Designing a minibinder against a PadR family regulator

The target is a bacterial transcriptional regulator of the PadR family. Its site is a mostly helical surface of aromatic and aliphatic side chains, bordered by arginines. All structures and binding effects described here are computed, not measured.

Target sequence: MTTGSSDPTRSSAAGSALDDHLPLSTSDFHVLLVLAARDLYGYALMQAVERESGGVVTPDLGALYRALARLERGGLVEEAASPEDAAPSPGRQRRYYGITGLGRRVLAAEASRLRSAVELATLRLAPGLTP

Starting binder, 89 residues: EDFMEEKEFKNKKEMIDFLRENDLEKLPLDRIFFKSADGNERGYIILKKDDDGNFSSLTYIDSNGDEYVVEKDEAEFFIDLLEEFLEAQ

Predicted complex (target, then binder):
């Protein structure tokens, strides 16, 4: 028990800290999911969320603003550098957003939580197995 | 008249440029807005002050009358998003 620098309880505490961010709202989940693939500016992010959710999540300006503000305050999203191939415009630069390391871990934890829920729903809705 | 200090812009770009060129903390305005020449596009920004007279929050009201309340810490971030959404129109 006094054999090294590792502390199992600290590792477990990191996993518990992820649960403080769960559950994600549907909008927050889809924003993180899109940003896990690439950094995007706000309007492009809105378009990607709408497209990747099959039109089910269709954030307007206010919904996107609130999702990004919430995710930034939580440390799950941060401002990212513009891509090198973005054409610069005089007097204007788009703000890009990126998922953080914490954001990736929270997204993974939420995906795991949702998988368990889907498995349970499938079991309970199966004909002849669970009436 | 309730002492409101207002500024009108001919288009959304001029309003956005004004917001970026000025320190919101120091603006002596309560409301700024744009209205396109044909009247089909308009947008209103209400600048709210705290008890000390300092900028505390921003409310954007779009052409449909929908309101977006933004705390001062996030005003520049919101203005960046707003510009992108307006340009997509």
């Amino acid at each position: 028990m006094t054999t090294g620098s590792s502390d199992p309880t600290r590792s477990s505490a990191a996993g518990s800290a992820l649960d403080d961010h769960l559950p994600l709202s549907t909008s927050d989940f889809h924003v993180l999911l899109v940003l896990a693939a690439r950094d995007l500016y706000g309007y492009a992010l809105m378009q990607a969320v709408e497209r990747e959710s099959g039109g089910v999540v269709t954030p307007d300006l206010g919904a996107l603003y609130r999702a990004l503000a919430r995710l930034e305050r939580g440390g799950l999203v941060e401002e990212a550098a513009s891509p090198e191939d973005a054409a610069p415009s005089p007097g204007r630069q788009r703000r890009y957003y990126g998922i953080t390391g914490l954001g990736r871990r929270v997204l993974a934890a939420e995906a795991s939580r949702l998988r368990s829920a889907v498995e349970l729903a499938t079991l309970r809705l199966a004909p002849g197995l669970t009436p | 008249e309730d002492f409101m200090e207002e500024k009108e812009f001919k288009n959304k770009k001029e309003m956005i440029d004004f917001l970026r060129e000025n320190d919101l903390e120091k603006l002596p305005l309560d409301r700024i807005f744009f209205k396109s020449a044909d009247g089909n596009e308009r947008g209103y920004i209400i600048l709210k002050k705290d008890d000390d007279g300092n900028f505390s929050s921003l409310t954007y009201i779009d052409s449909n009358g929908d309101e977006y309340v933004v705390e001062k810490d996030e005003a520049e971030f919101f203005i960046d998003l707003l510009e992108e959404f307006l340009e997509a129109q």

The binder meets the site mainly through its second helix, helped by neighboring strands. Each round edits the current lead, initially this starting design, and is compared with it.

Round 1 combines Phe77Glu and Phe85Glu. Binder Phe77 rests against target Tyr65, Leu68, Ala69, Arg95 and Tyr97, and binder Phe85 against target Tyr43, Met46, Asp60, Leu61 and Leu64. If we introduce both, the prediction is much looser binding. No reliable pose emerges, probably because carboxylates are costly to bury against largely nonpolar surfaces.

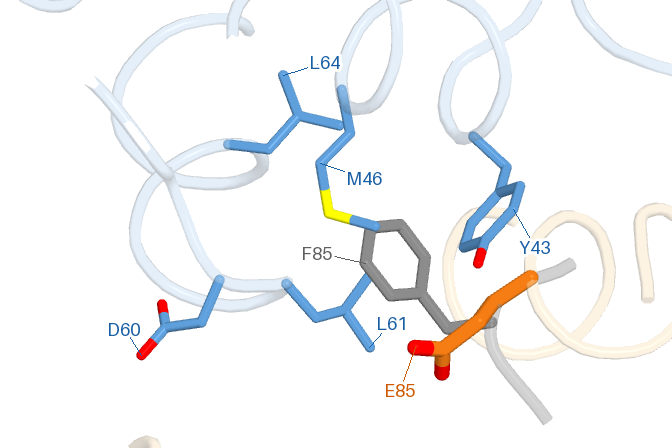
Phe85Glu near target Tyr43, Met46 and Leu61, with the old side chain gray, the new one orange and target residues blue. In every panel, a dashed line is a polar contact in that particular model; the description keeps to bonds found in a majority of the models.

Round 2 tries Val70Leu and Leu81Trp. The strand valine touches target Tyr65, and the helix leucine touches target Gly42, Tyr65 and Leu68. The variant is predicted to associate far less readily. Its placement is uncertain; tryptophan may be too bulky here, though either edit could be responsible.

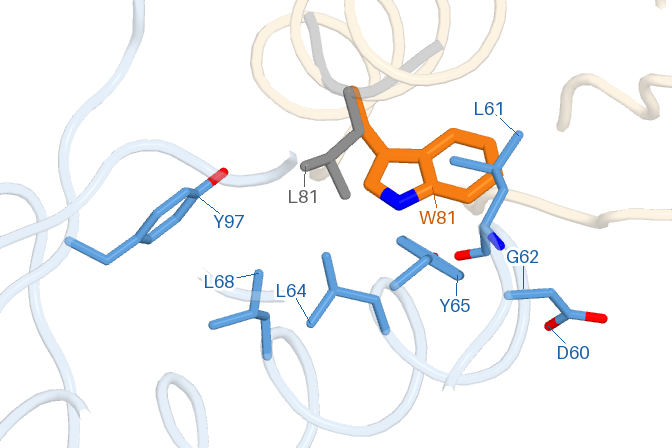
Leu81Trp, overlaid on the earlier pose, near target Leu64, Tyr65 and Leu68.

Round 3 pairs Phe77Asp, at the ring lying against target Tyr65 and Leu68, with Glu87Gln, at a salt bridge to target Arg92. The predicted effect on binding is a large reduction. Binder Asp77 pairs with target Arg95 but loses the ring's packing, Gln87 has no lasting contact, and nearby salt bridges rearrange. The new ion pair apparently cannot repay those losses.

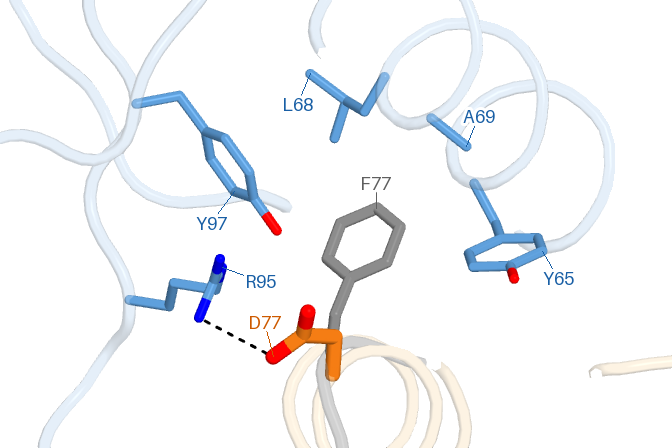
Phe77Asp with target Tyr65, Leu68, Arg95 and Tyr97.

Round 4 brings Tyr60Phe, on a strand touching target Leu61, and Leu81Phe, facing target Gly42, Tyr65 and Leu68. Together they are predicted to reduce affinity sharply. There is no dependable pose. As in round 2, a ring at binder position 81 may crowd the interface, but the lost hydroxyl could also matter.

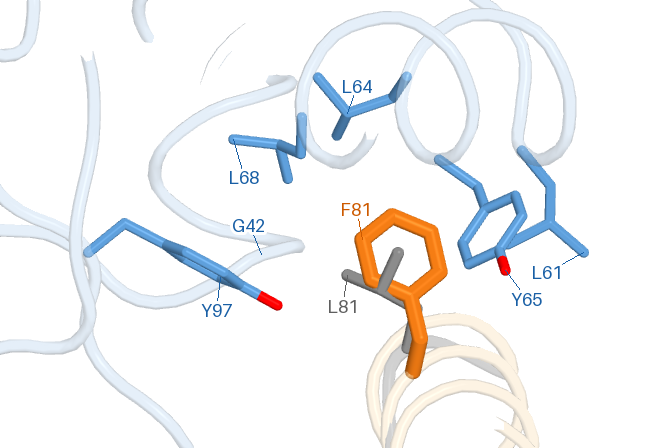
Leu81Phe with target Gly42, Tyr65 and Leu68.

Round 5 makes Leu82Ile alone, at a helix residue that only grazes target Leu61. With this edit, we see much looser predicted binding. The isoleucine settles against Leu61, but binder Tyr60 loses that residue and binder Phe85 loses target Asp60. Branching next to the backbone may disturb the helix and its neighbors.

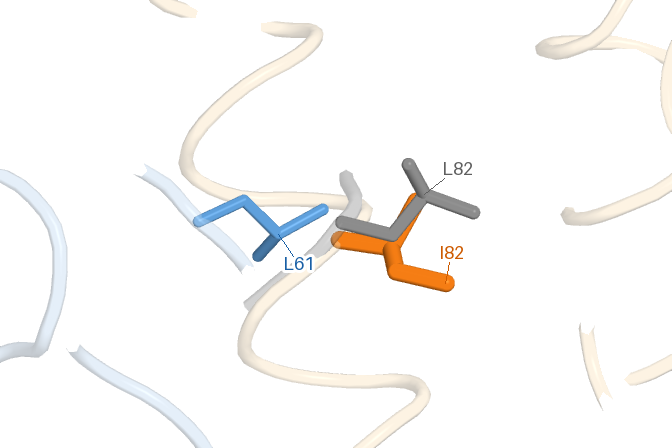
Leu82Ile beside target Leu61.

Round 6 combines Phe78Trp and Glu84Leu. Binder Phe78 contacts target Leu61 and Tyr65, while Glu84 lies against target Tyr41 and hydrogen bonds to the backbone of Gly42 and Tyr43. This variant is expected to associate far less readily. It finds no convincing pose. Leucine's side chain cannot make those hydrogen bonds, and tryptophan may be oversized.

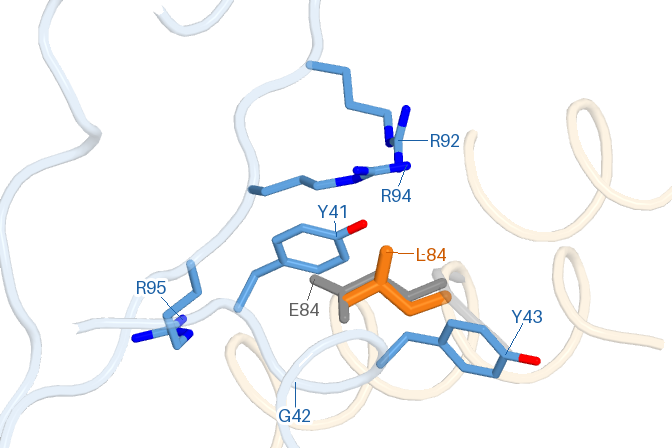
Glu84Leu, overlaid on the earlier pose, near target Tyr41, Gly42 and Tyr43.

Round 7 tries Phe77Leu, replacing the ring that spans target Tyr65, Leu68, Ala69, Arg95 and Tyr97. The predicted effect is an improvement, and this becomes the current lead. Leucine keeps only the Tyr65 contact, while binder Glu76 gains a salt bridge to target Arg95. The contacts do not fully explain the gain; perhaps a smaller nonpolar side chain lets the helix sit more comfortably.

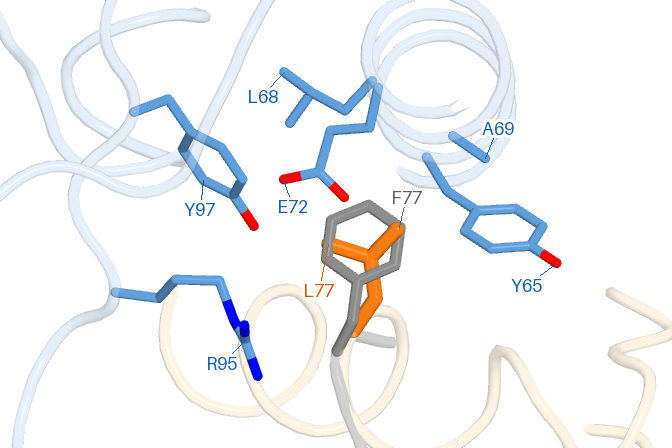
Phe77Leu with target Tyr65, Leu68, Arg95 and Tyr97.

Round 8 introduces Phe55Asp in a binder loop and Thr59Ser in a strand, neither in steady contact with the target. The pair is predicted to reduce affinity greatly. The new residues also stay clear of the target, and binder Tyr68 loses target Leu61. That explains little, so the cause may lie in the binder's own fold.

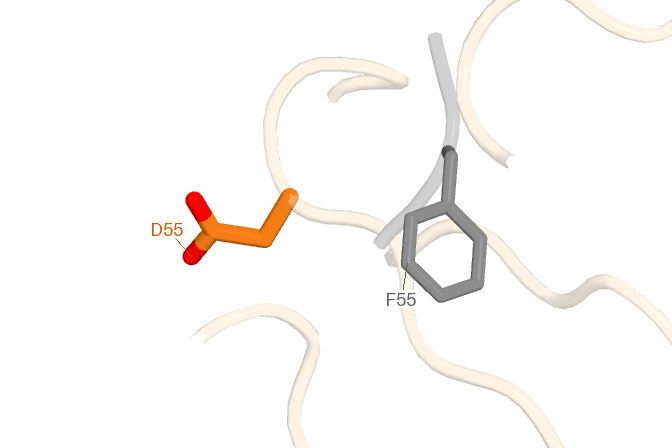
Phe55Asp, with the old binder overlaid on the new pose and no target residue close enough to draw.

Round 9 makes Glu74Asn and Leu77Met. Binder Glu74 touches and hydrogen bonds to target Tyr65 and pairs with Arg73; binder Leu77 touches Tyr65. If we introduce both, predicted binding tightens, giving a new lead. Asn74 keeps the Tyr65 interactions without the salt bridge, and Met77 reaches target Tyr65, Leu68, Ala69, Glu72 and Tyr97. Methionine's flexible chain plausibly follows this surface well, but the edits are not tested separately.

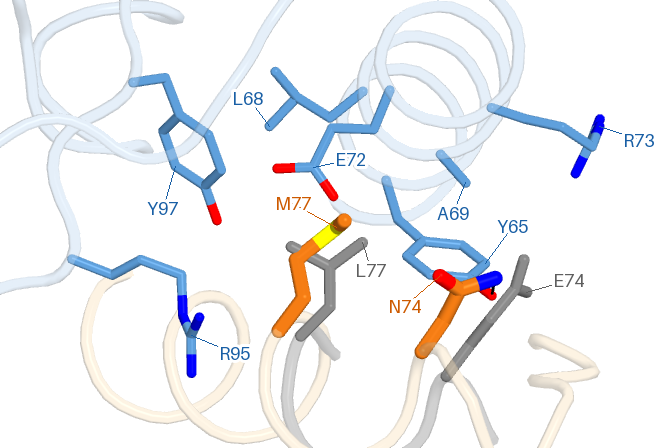
Leu77Met and Glu74Asn with target Tyr65, Leu68, Glu72, Arg73 and Tyr97.

Round 10 tries Phe78Ile and Phe85Leu. The first ring covers target Leu61 and Tyr65, the second the patch around target Tyr43, Met46 and Leu64. The variant is predicted to associate much less readily. No trustworthy pose appears, suggesting that at least one position needs more than just a nonpolar side chain.

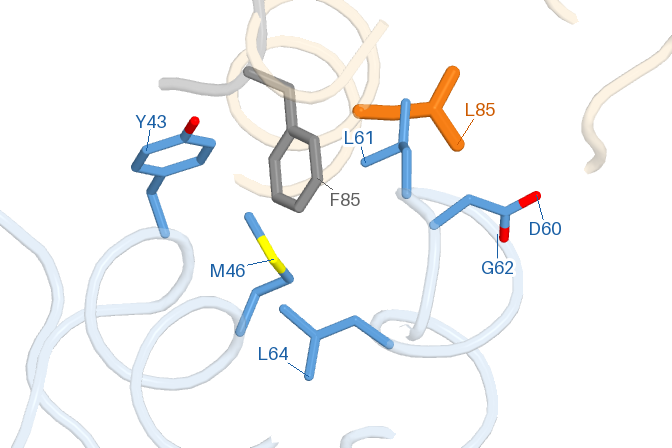
Phe85Leu, overlaid on the earlier pose, near target Tyr43, Met46, Leu61 and Leu64.

Round 11 combines Asp80Glu, at a salt bridge to target Arg95, with Ala88Lys, at a contact with target Tyr43. The computed effect on binding is a steep reduction. The pose is unresolved. Lysine adds bulk and positive charge near an arginine-rich edge, though the longer acid could also fit poorly.

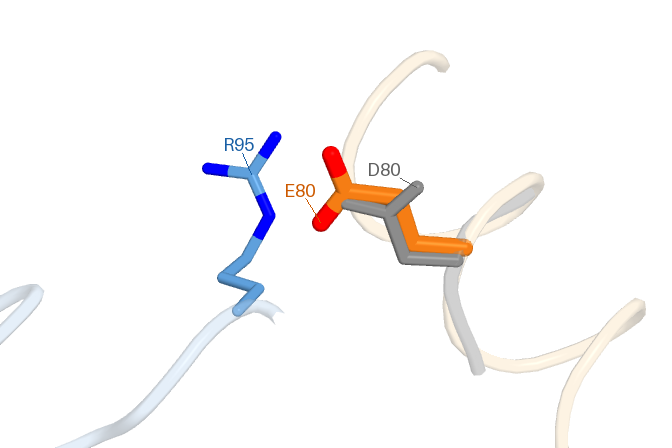
Asp80Glu, overlaid on the earlier pose, beside target Arg95.

Round 12 makes Glu84Ala alone. This glutamate now touches target Tyr41 and Arg94 and hydrogen bonds to the Gly42 and Tyr43 backbone. The edit is predicted to be strongly affinity-reducing. Alanine merely touches Tyr43, binder Phe85 loses that residue, and binder Glu76 and Asp80 lose their bridges to target Arg95. The carboxylate probably anchors the helix by accepting hydrogen bonds from backbone amides, which also fits round 6.

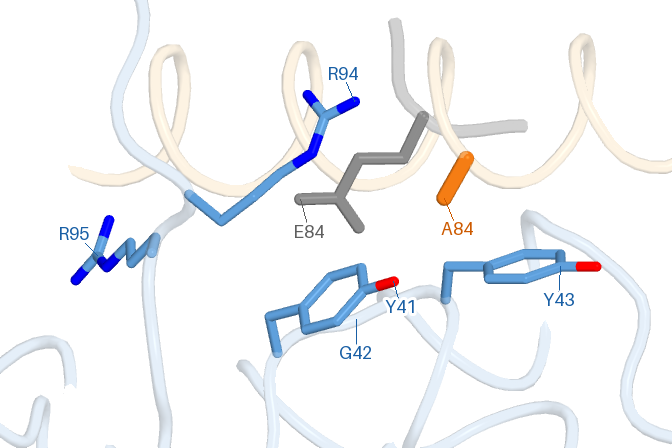
Glu84Ala with target Tyr41, Gly42, Tyr43 and Arg94.

Round 13 pairs Val70Glu, next to target Tyr65, with Leu82Met, at the fringe of target Leu61. With both, expected binding is far looser. Binder Glu70 still touches Tyr65 and Met82 meets Leu61, but binder Asn74 loses its hydrogen bond to Tyr65. A charge beside that ring may upset the local fit, though methionine could share the blame.

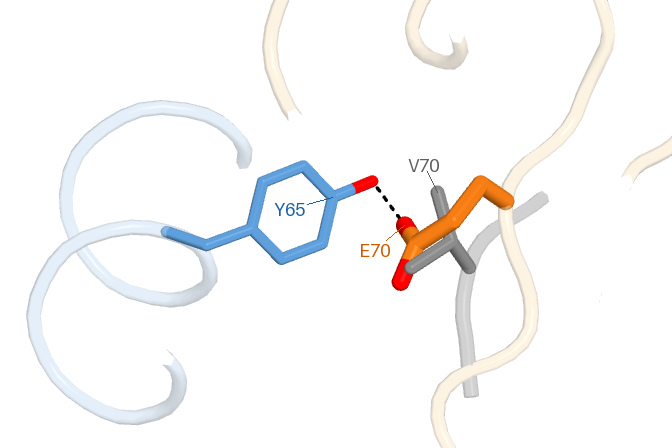
Val70Glu beside target Tyr65.

Round 14 introduces Arg42Ser and Tyr68Glu in the binder's strands. The arginine has no regular target contact, and the tyrosine touches target Gly62. This variant is predicted to associate more readily and becomes the current lead. Ser42 stays out of contact, while Glu68 lies against target Gly62, Tyr65 and Arg66, forming a salt bridge with the last. That pairing is a likely contributor, although removing a positive charge from the binder may help too.

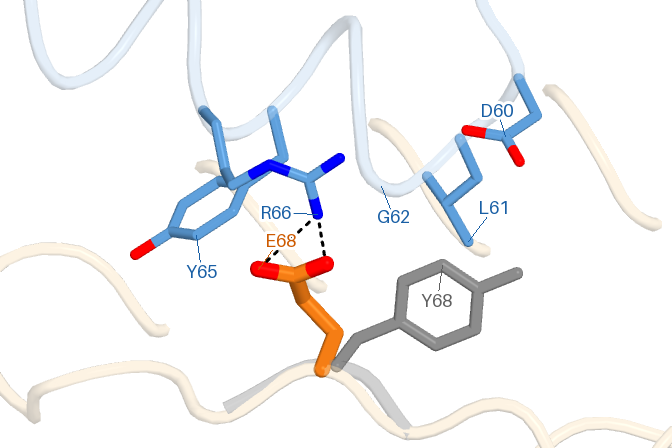
Tyr68Glu with target Gly62, Tyr65 and Arg66.

Round 15 tries Met77Arg, at the contact with target Tyr65, Leu68, Glu72 and Tyr97, and Ala88Val, against target Tyr43. The predicted effect is a reduction. Valine keeps its contact. Binder Arg77 pairs with target Glu72 and Glu79 but gives up the nonpolar patch and approaches the like-charged target Arg95, which loses its bridge to binder Glu76. Charge of either sign seems unsuited to position 77, though it is never tested alone.

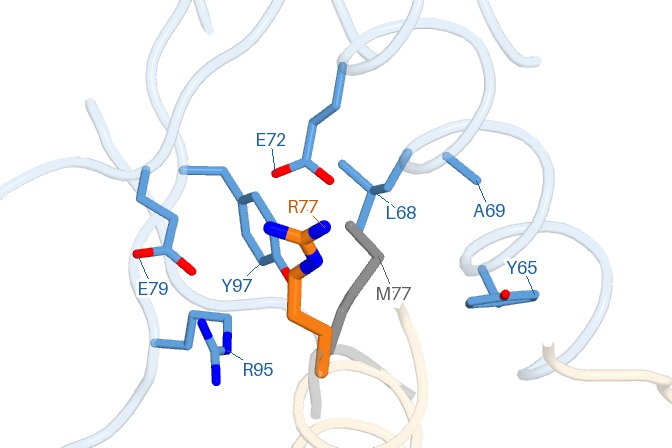
Met77Arg with target Tyr65, Glu72, Glu79 and Arg95.

Round 16 makes Glu76Met, at the binder's salt bridge to target Arg95. The edit is predicted to be roughly affinity-neutral, and the lead stays. Met76 only brushes Arg95, while binder Met77 shifts from target Glu72 toward it. The bridge appears dispensable, perhaps because binder Asp80 also pairs with that arginine.

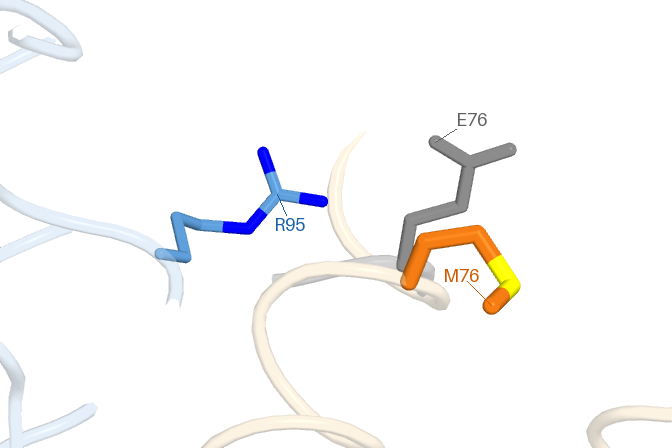
Glu76Met beside target Arg95.

Round 17 tries Glu76Asp at that same Arg95 bridge. If we introduce it, predicted binding holds about steady, and the lead is unchanged. The shorter acid hardly reaches the arginine, again suggesting that this pairing adds little.

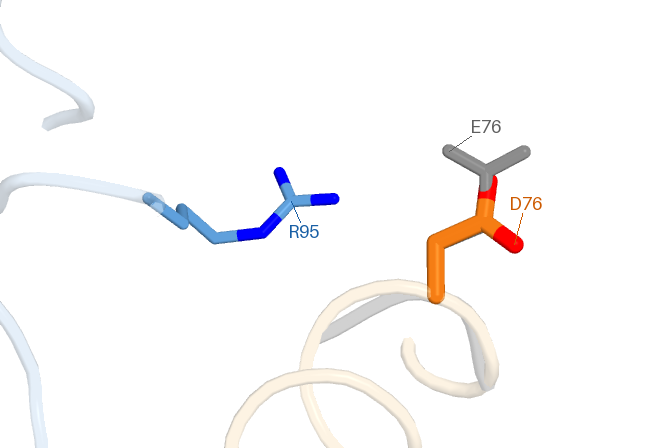
Glu76Asp beside target Arg95.

The best design overall is the round 14 lead, carrying Arg42Ser, Tyr68Glu, Glu74Asn and Phe77Met. Its interface is modelled with confidence, and its predicted binding is far better than at the start.

Final binder: EDFMEEKEFKNKKEMIDFLRENDLEKLPLDRIFFKSADGNESGYIILKKDDDGNFSSLTYIDSNGDEEVVEKDNAEMFIDLLEEFLEAQ

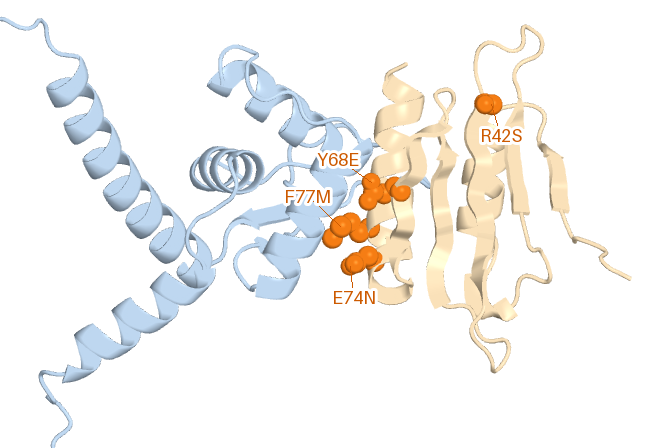
The final complex, target pale blue and binder pale orange, with side chains that differ from the start as orange spheres.

For this target, the predictions favor a well-fitted nonpolar helix face: binder Phe78, Leu81 and Phe85 over target Leu61, Tyr65, Leu68 and the Tyr43 patch, with methionine or leucine at binder position 77. They favor keeping binder Glu84 against the target's Gly42 and Tyr43 backbone, and Leu82 beside target Leu61. The best design also keeps binder Val70 and a hydrogen-bonding Asn74 against target Tyr65, and a small Ala88 against Tyr43.

Around the rim, the models favor acids facing the target's arginines: binder Glu68 toward Arg66, Asp80 toward Arg95, and Glu83 and Glu87 toward Arg92. Binder position 76 is tolerant. The predictions argue against charges at binder positions 77 and 85, rings at 81, resizing the phenylalanines at 78 and 85, and assuming that residues away from the interface are free to change. Those warnings come from paired edits, so they are less certain than the individually tested preferences for Leu82, Glu84 and leucine over phenylalanine at 77.